Researcher: The target is a WYL domain-containing protein from Paenibacillus: MERYIGHIIEVIYLDIDNKTKQRRIEVLMVENGLVKAFCHQRQALRMIRIENILAVKQVSVSSRVS

The starting binder is an antibody Fv: VH: QVQLVQSGAEVKKPGSSVKVSCKASGYVSGRNAVSWVRQAPGQGLEYLGYIIPYVDYTNYNEKFKGRVTITADKSTSTAYMELSSLRSEDTAVYYCARIIEDKKRDTEREVWGQGTMVTVSS VL: DVVMTQSPLSLPVTLGQPASISCRSSQSLLTGNGETSLNWFQQRPGQSPRRLIYKASTRESGVPDRFSGSGSGTDFTLKISRVEAEDVGVYYCMQHLGSPRTFGQGTKLEIK

Modelled complex:
């Protein structure tokens, strides 16, 4: 997950209800088994446990273009 | 009902800096971004960047990189946008905007400040 | 940058008649979960922008139901079923898929 810091990805994960979710997120930080992710759709920070991430489905255009 | 209240109009000389404030009147979550957008007279909207106050994370439109600084003070629910090395092309109305979430209803609305006119003239 | 192109740029309309505004993106705004990263904004004369529609078709709370959004991929439409005097202003589409977020040029709606 650390390799995705600063990138926008689509992640598939289990939420607290054990439902599969697919979200497009910007990875801000990875600490203590937790991904701090920014959801551009909601303009909101979300916290996702690494153990609940099932797949990284897509690596899209990075905001870090030089 | 949350309102975003911005600082008053400013007249600046070329080469100087301006700092615009955006204060929330009511509860806002530091987990929602504060975005900054500008509009030159008679022109469309142009995105500057955002801050996520909870983690003090900023993202800037590359066009303004090096000249724009966005900060937040969580204790006062206030965000700031500072633009340096001002030019006449920076004359615009500057807006802040923020999502207000209702997590119980899974709904949201977007609130905009009233705008701050910044005029750059010699 | 993702380019957003609106048409028409000027839209005179008779009160009570429908209005339709087109927005096209230079790339698809569809994400993997089926959501579309497109918003519509209204700016009345002398006022701040106001979000009308998000996710291409979801109306923001408090927005009259005469406003509707449709489209997918790269081609989007904002419709006003019956134009009222208070609808005068400039309408913008915006994408938030790519960085930076970008707006269309705006469509100025006027009453004939």
């Amino acid at each position: 997950m650390e390799r995705y810091i600063g990138h926008i990805i689509e992640v598939i994960y289990l939420d607290i209800d054990n439902k599969t979710k697919q979200r497009r997120i910007e990875v801000l930080m990875v600490e203590n088994g937790l991904v701090k992710a920014f959801c551009h759709q909601r303009q909101a920070l979300r916290m996702i446990r690494i153990e609940n991430i099932l797949a990284v489905k897509q690596v899209s255009v990075s905001s870090r273009v030089s | 009902q949350v309102q975003l209240v911005q600082s008053g109009a400013e007249v600046k000389k070329p080469g100087s800096s301006v700092k615009v404030s955006c204060k929330a009147s009511g509860y806002v979550s530091g987990r929602n971004a504060v975005s900054w957008v500008r509009q030159a007279p008679g022109q469309g909207l142009e995105y500057l960047g955002y801050i996520i106050p909870y983690v003090d994370y900023t993202n800037y439109n590359e066009k303004f990189k090096g000249r724009v600084t966005i900060t937040a003070d969580k204790s006062t629910s206030t965000a700031y946008m500072e633009l340096s090395s001002l030019r006449s092309e920076d004359t615009a109305v500057y807006y802040c905007a923020r999502i207000i979430e209702d997590k119980k209803r899974d709904t949201e609305r977007e609130v905009w400040g009233q705008g701050t006119m910044v005029t750059v003239s010699s | 940058d993702v380019v957003m192109t609106q048409s028409p740029l000027s839209l005179p309309v008779t009160l009570g008649q429908p209005a339709s505004i087109s927005c096209r993106s230079s790339q698809s705004l569809l994400t993997g979960n089926g959501e579309t990263s497109l918003n519509w904004f209204q700016q009345r004369p002398g006022q701040s922008p106001r979000r009308l529609i998000y996710k291409a078709s979801t109306r923001e709370s408090g927005v009259p139901d005469r406003f509707s959004g449709s489209g997918s991929g790269t081609d989007f439409t904002l419709k006003i079923s019956r134009v009222e005097a208070e609808d005068v202003g400039v309408y913008y589409c915006m994408q938030h898929l790519g960085s930076p977020r970008t707006f269309g040029q705006g469509t100025k709606l006027e009453i004939k």

Where do they meet?

Modeller: On the target's strands and a loop carrying His40, Gln41 and Arg42. The heavy chain, HC, covers target Phe38, Gln43 and Leu45 and brings acidic side chains to Arg42 and Arg46. The light chain, LC, reaches target Gln22, Arg24 and Gln41. Binder residues carry HC or LC, and numbering is sequential along each chain. All structures and outcomes here are computed predictions, not measurements.

Researcher: Hypothetically, would LC Thr31Leu make binding worse or better?

Modeller: Neither, in the prediction. Leucine rests against target Arg24 just as threonine does in this CDR-L1 position. Hydrogen bonds to target Gln41 appear nearby and HC Tyr54 leaves target Leu45, with no net benefit. The starting design stays.

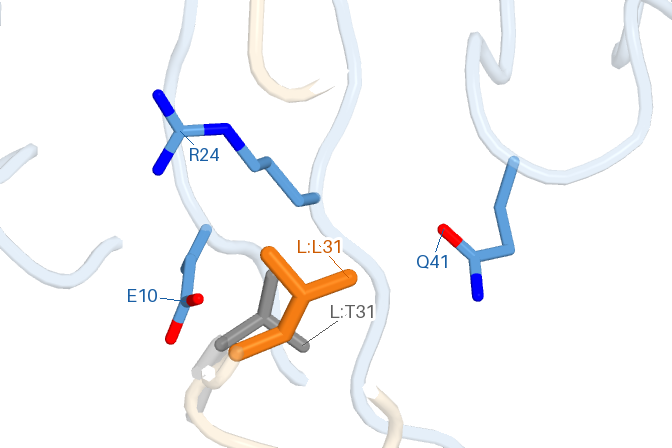
LC Thr31Leu, with the old side chain gray, the new one orange, and target Glu10, Arg24 and Gln41 blue. The close-ups each come from a single predicted structure, whose polar contacts are dashed; the text goes by what most predictions agree on, which may be fewer bonds.

Researcher: What's the outcome of HC Ala33Gly with HC Asn59Pro?

Modeller: A large predicted reduction. HC Ala33 in CDR-H1 lies against target Phe38 and makes a backbone hydrogen bond with Gln43, while HC Asn59 only grazes target Glu26. The variant cannot be placed reliably. Glycine loosens a backbone and proline constrains it, so either could contribute.

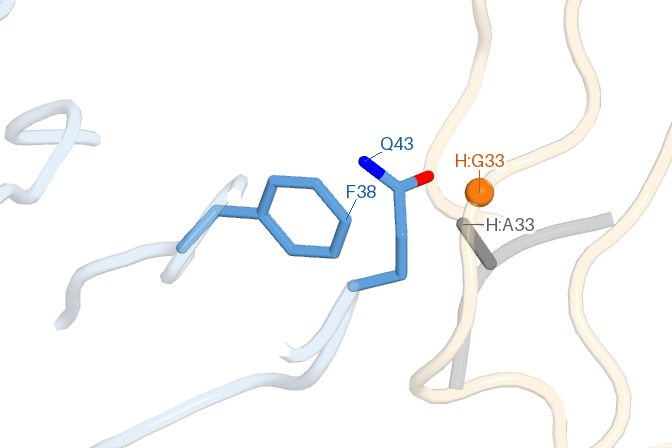
HC Ala33Gly beside target Phe38 and Gln43.

Researcher: How does HC Ala33Gly alone affect recognition?

Modeller: Predicted recognition suffers, again with no dependable bound arrangement. Alanine's methyl probably both fills space against target Phe38 and steadies the backbone pairing. The drop is smaller than with the pair, suggesting the proline adds harm of its own.

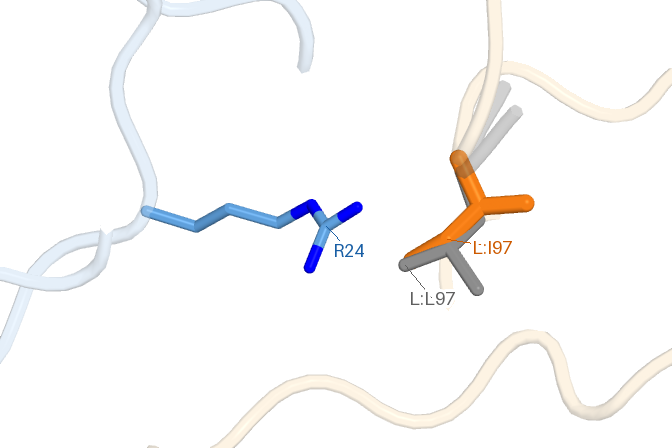
HC Ala33Gly alone, with target Phe38 and Gln43.

Researcher: Does HC Glu108Thr make this a weaker binder?

Modeller: No, a stronger one, as modelled. This CDR-H3 position gives up a salt bridge to target Arg42, as does HC Glu101, and threonine makes no lasting contact. Meanwhile LC Thr31 and LC Asn33 gain hydrogen bonds to target Gln41. Thinning the cluster of acids may let the loops settle differently. This becomes the best design so far, the basis for the next step.

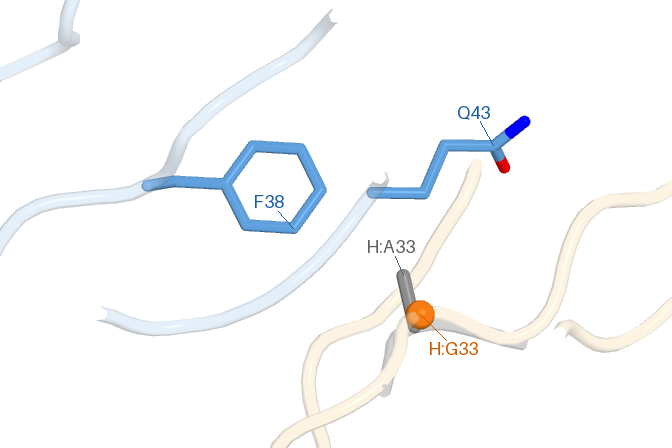
HC Ala33Gly, the preceding mutation, near target Phe38 and Gln43.



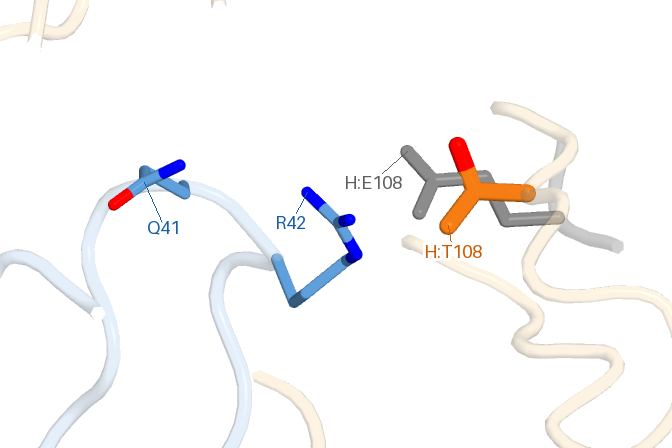
HC Glu108Thr near target Gln41 and Arg42.

Researcher: Would HC Thr58Asn make binding worse or better?

Modeller: Neither is predicted. Both residues lack a steady target contact at this CDR-H2 position, so threonine stays.

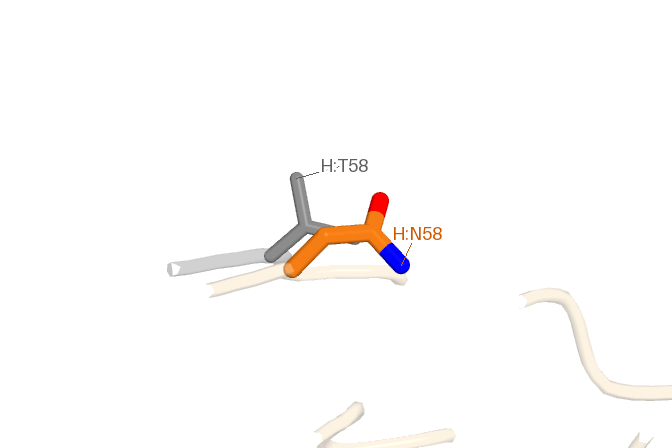
HC Thr58Asn, with no target residue close enough to draw.

Researcher: What comes of LC His96Asn?

Modeller: A large predicted improvement. In CDR-L3, asparagine keeps histidine's hydrogen bond to the backbone of target His40 but no longer presses on Gln41. LC Ser37 and LC Lys55 now engage that glutamine in place of LC Thr31 and LC Asn33, and HC Tyr50 meets target His40. The smaller side chain seems to let the target loop seat more comfortably. It is carried forward.

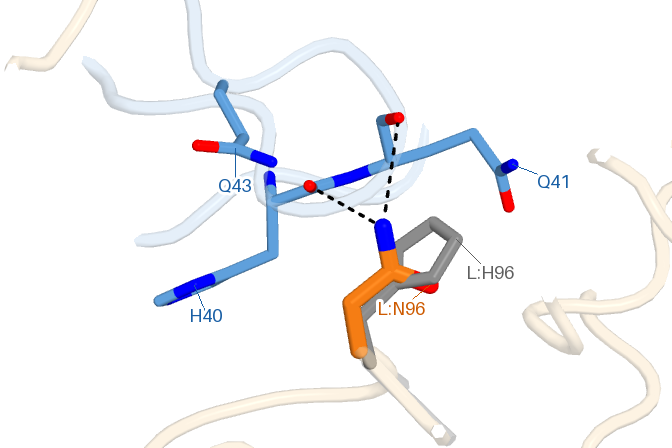
LC His96Asn with target His40, Gln41 and Gln43.

Researcher: Could you help me understand the effect of LC Asn96His with LC Arg101Gly?

Modeller: Recognition is predicted to suffer. Histidine returns against target Gln41, and glycine removes the arginine's hydrogen bond and packing with target Gln43. The previous step suggests histidine could account for the decline, so the arginine's worth remains unclear.

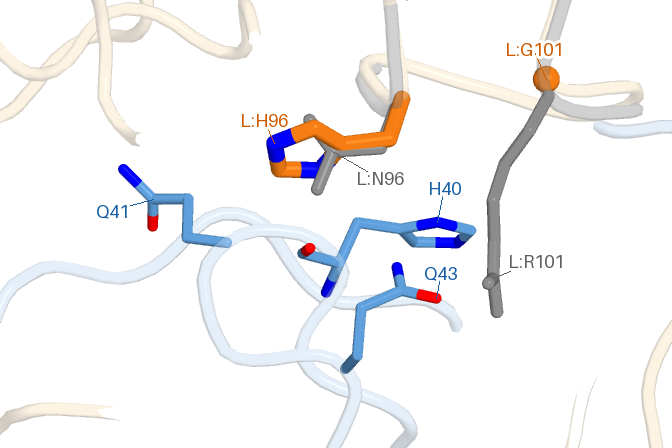
LC Asn96His and LC Arg101Gly with target His40, Gln41 and Gln43.

Researcher: Do LC Thr31Tyr and LC Gly32Leu together weaken the binder?

Modeller: Yes, it is computed to be far weaker. Tyrosine keeps target Arg24 and adds Gln41, but leucine trades glycine's backbone hydrogen bonds to target Glu10 and Gln22 for simple contact with Glu10. A new salt bridge from HC Lys103 to target Asp15 doesn't compensate. The lost backbone bonds are a plausible cause, though the mutations aren't separated.

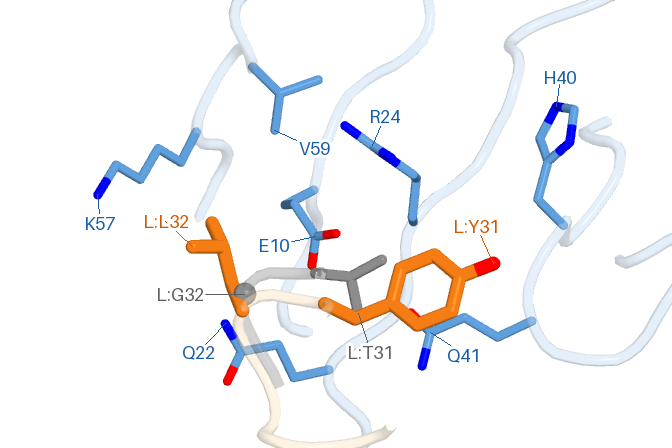
LC Thr31Tyr and LC Gly32Leu near target Glu10, Gln22, Arg24 and Gln41.

Researcher: Would LC Asn96Arg be worse or better?

Modeller: Far worse, by prediction. The hydrogen bond to the backbone of target His40 disappears. Arginine lies against target Gln43 instead, where LC Arg101 loses its packing. A long, charged side chain probably cannot fit where a short amide does.

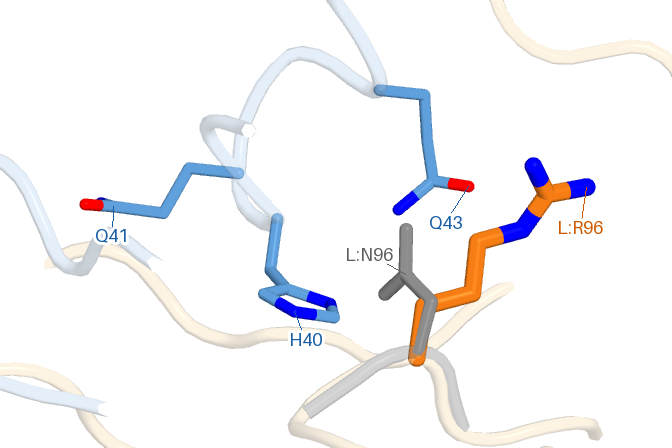
LC Asn96Arg with target His40, Gln41 and Gln43.

Researcher: What's the binding outcome of LC Gly98Asp?

Modeller: No meaningful predicted shift. Glycine only brushes the target, whereas aspartate touches target Ile8 and forms a salt bridge with Arg24. The cost of stripping water from those charges may cancel the gain. Glycine stays.

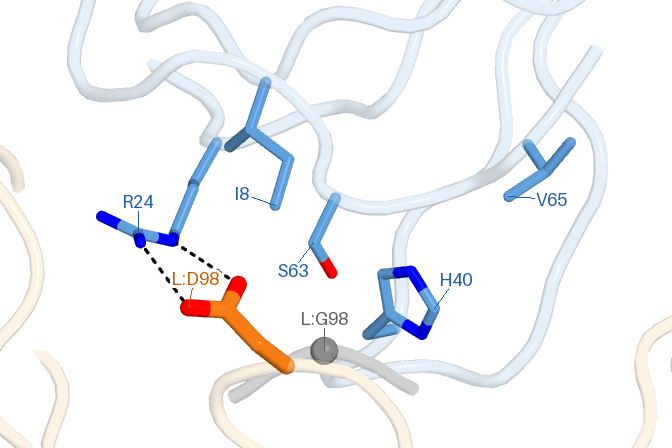
LC Gly98Asp near target Ile8, Arg24 and His40.

Researcher: What does HC Glu101Tyr do to recognition?

Modeller: It suffers in the prediction. Glutamate pairs with target Arg46, while tyrosine finds no stable partner. This charge pair appears useful, perhaps because the positive HC Lys103 also sits near that arginine.

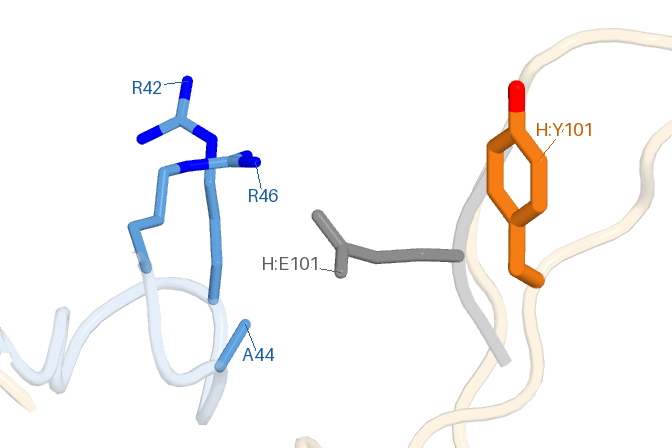
HC Glu101Tyr with target Arg42, Ala44 and Arg46.

Researcher: Does LC Ser99Pro weaken binding?

Modeller: No, predicted binding is unchanged. Serine skims target His40 and proline rests more fully on it, while CDR-L1 gains contacts with target Gln41. These additions bring no evident advantage, so the mutation is dropped.

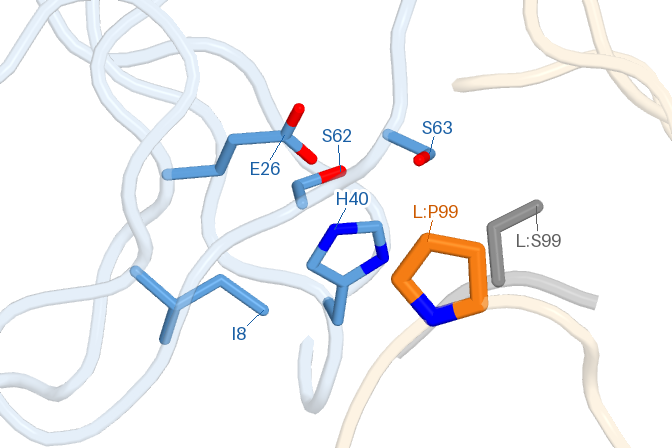
LC Ser99Pro near target Ile8, Glu26 and His40.

Researcher: Would HC Val55Ile with LC Thr31Leu make binding worse or better?

Modeller: Better, as modelled. Isoleucine keeps valine's contact with target Leu45 and offers more hydrophobic surface. Leucine holds target Arg24 and also reaches Gln41, which gains a hydrogen bond from the backbone of LC Asn96. Leucine alone is neutral in the starting design, but its surroundings now differ, so neither mutation gets sole credit. Both join the best design so far.

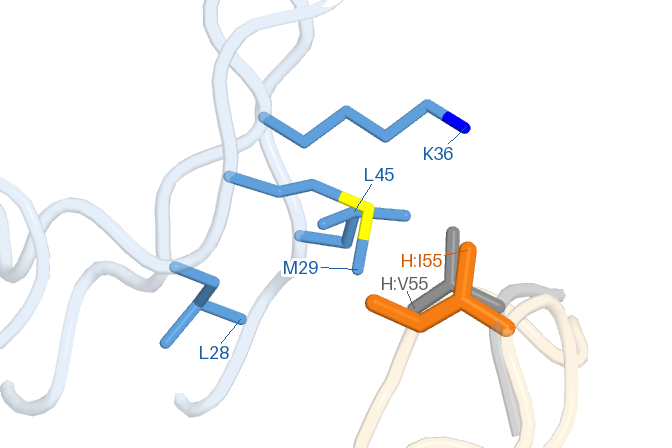
HC Val55Ile with target Leu28, Met29, Lys36 and Leu45.

Researcher: What's the outcome of HC Gly30Asp?

Modeller: No real shift is predicted. Neither residue engages the target steadily from this part of CDR-H1, and glycine is retained.

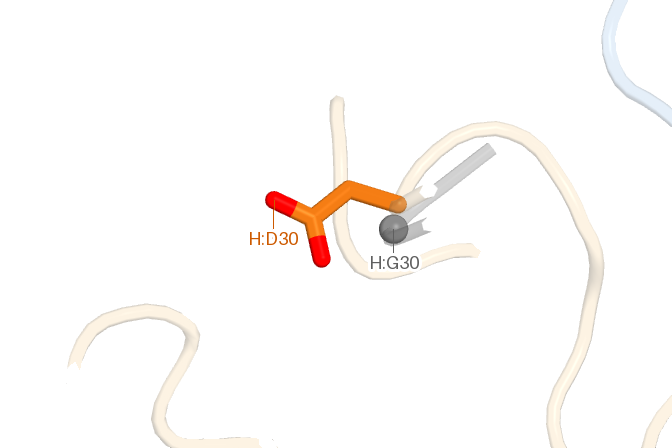
HC Gly30Asp, with no target residue within drawing range.

Researcher: How do LC Asn33Tyr and LC Asn96His affect recognition?

Modeller: Predicted recognition suffers greatly. Tyrosine still touches target Gln22 and makes a backbone hydrogen bond to Glu10, but both it and LC Gly32 lack the former bonds to Gln22. Histidine leans on target Gln41 without asparagine's bonds to His40 and Gln41. That fits histidine's earlier showing, though tyrosine may share the blame.

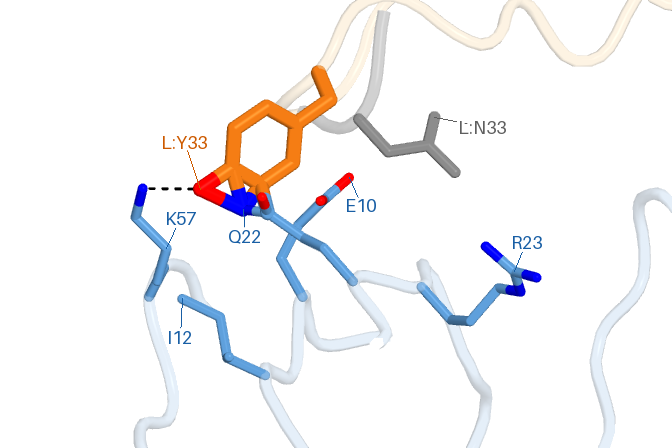
LC Asn33Tyr near target Glu10, Ile12 and Gln22.

Researcher: Does LC Pro100Glu make a weaker binder?

Modeller: No, computed binding is about the same. Neither side chain holds onto the target, and a new backbone hydrogen bond from LC Gly98 to target His40 makes little difference. Proline stays.

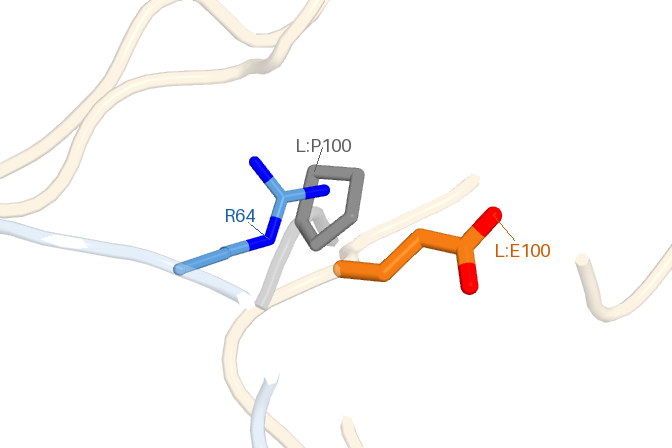
LC Pro100Glu near target Arg64.

Researcher: Would LC Gly98Gln with LC Arg101Ile be worse or better?

Modeller: Neither, in the prediction. Glutamine, like glycine, hardly reaches the target, and isoleucine gives up arginine's hydrogen bond to target Gln43. LC Asn96 switches from the backbone of target His40 to that of Gln41, and HC Ile99 meets target Arg42. Such rearrangement may offset the losses. The pair is not kept.

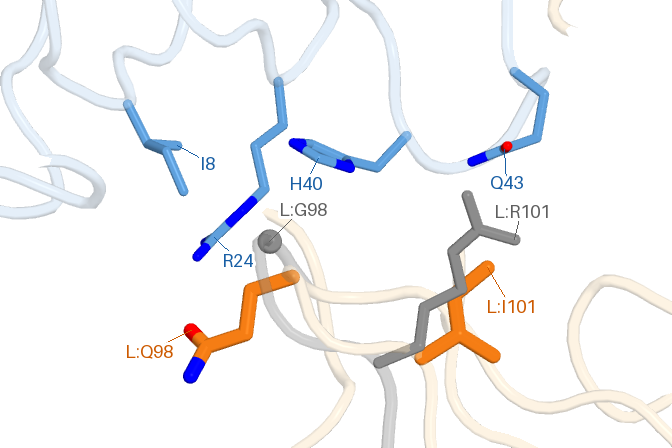
LC Gly98Gln and LC Arg101Ile with target Ile8, Arg24, His40 and Gln43.

Researcher: Which design ranks highest overall?

Modeller: The one with HC Val55Ile, HC Glu108Thr, LC Thr31Leu and LC His96Asn. It is predicted to bind far better than the start, with a confidently modelled interface: VH: QVQLVQSGAEVKKPGSSVKVSCKASGYVSGRNAVSWVRQAPGQGLEYLGYIIPYIDYTNYNEKFKGRVTITADKSTSTAYMELSSLRSEDTAVYYCARIIEDKKRDTTREVWGQGTMVTVSS VL: DVVMTQSPLSLPVTLGQPASISCRSSQSLLLGNGETSLNWFQQRPGQSPRRLIYKASTRESGVPDRFSGSGSGTDFTLKISRVEAEDVGVYYCMQNLGSPRTFGQGTKLEIK

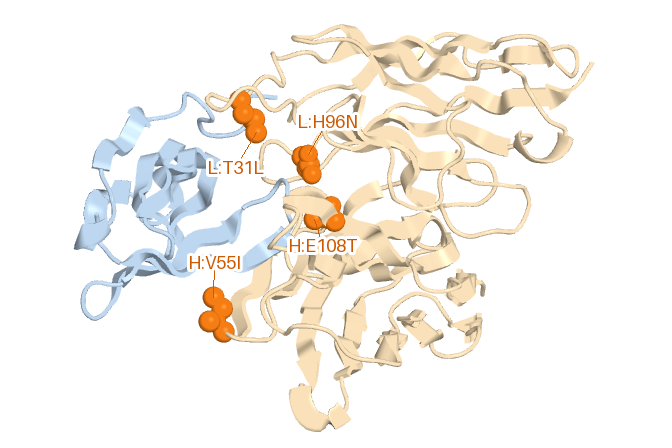
The whole final complex, target pale blue and binder pale orange, with side chains that differ from the start as orange spheres.

Researcher: So what does this target want from a binder?

Modeller: The predictions favor a short, polar asparagine at LC 96 against target His40 and Gln41, alanine at HC 33 against target Phe38, and glutamate at HC 101 facing target Arg46. They prefer threonine to another acid at HC 108, with HC Asp106 still pairing with target Arg42.

The best design covers target Leu28, Phe38, Leu45 and Met47 with CDR-H2 tyrosines and isoleucines, and HC Ile55 and LC Leu31 are favored as a pair. LC Gly32 and LC Asn33 look worth keeping for their hydrogen bonds around target Gln22, although that evidence comes from paired mutations.

The predictions argue against histidine or arginine at LC 96, glycine at HC 33 and tyrosine at HC 101. Extra contacts from LC 98 to 100 bring no expected gain, so the fit around the target's His40 loop appears to matter more than adding contacts beside it.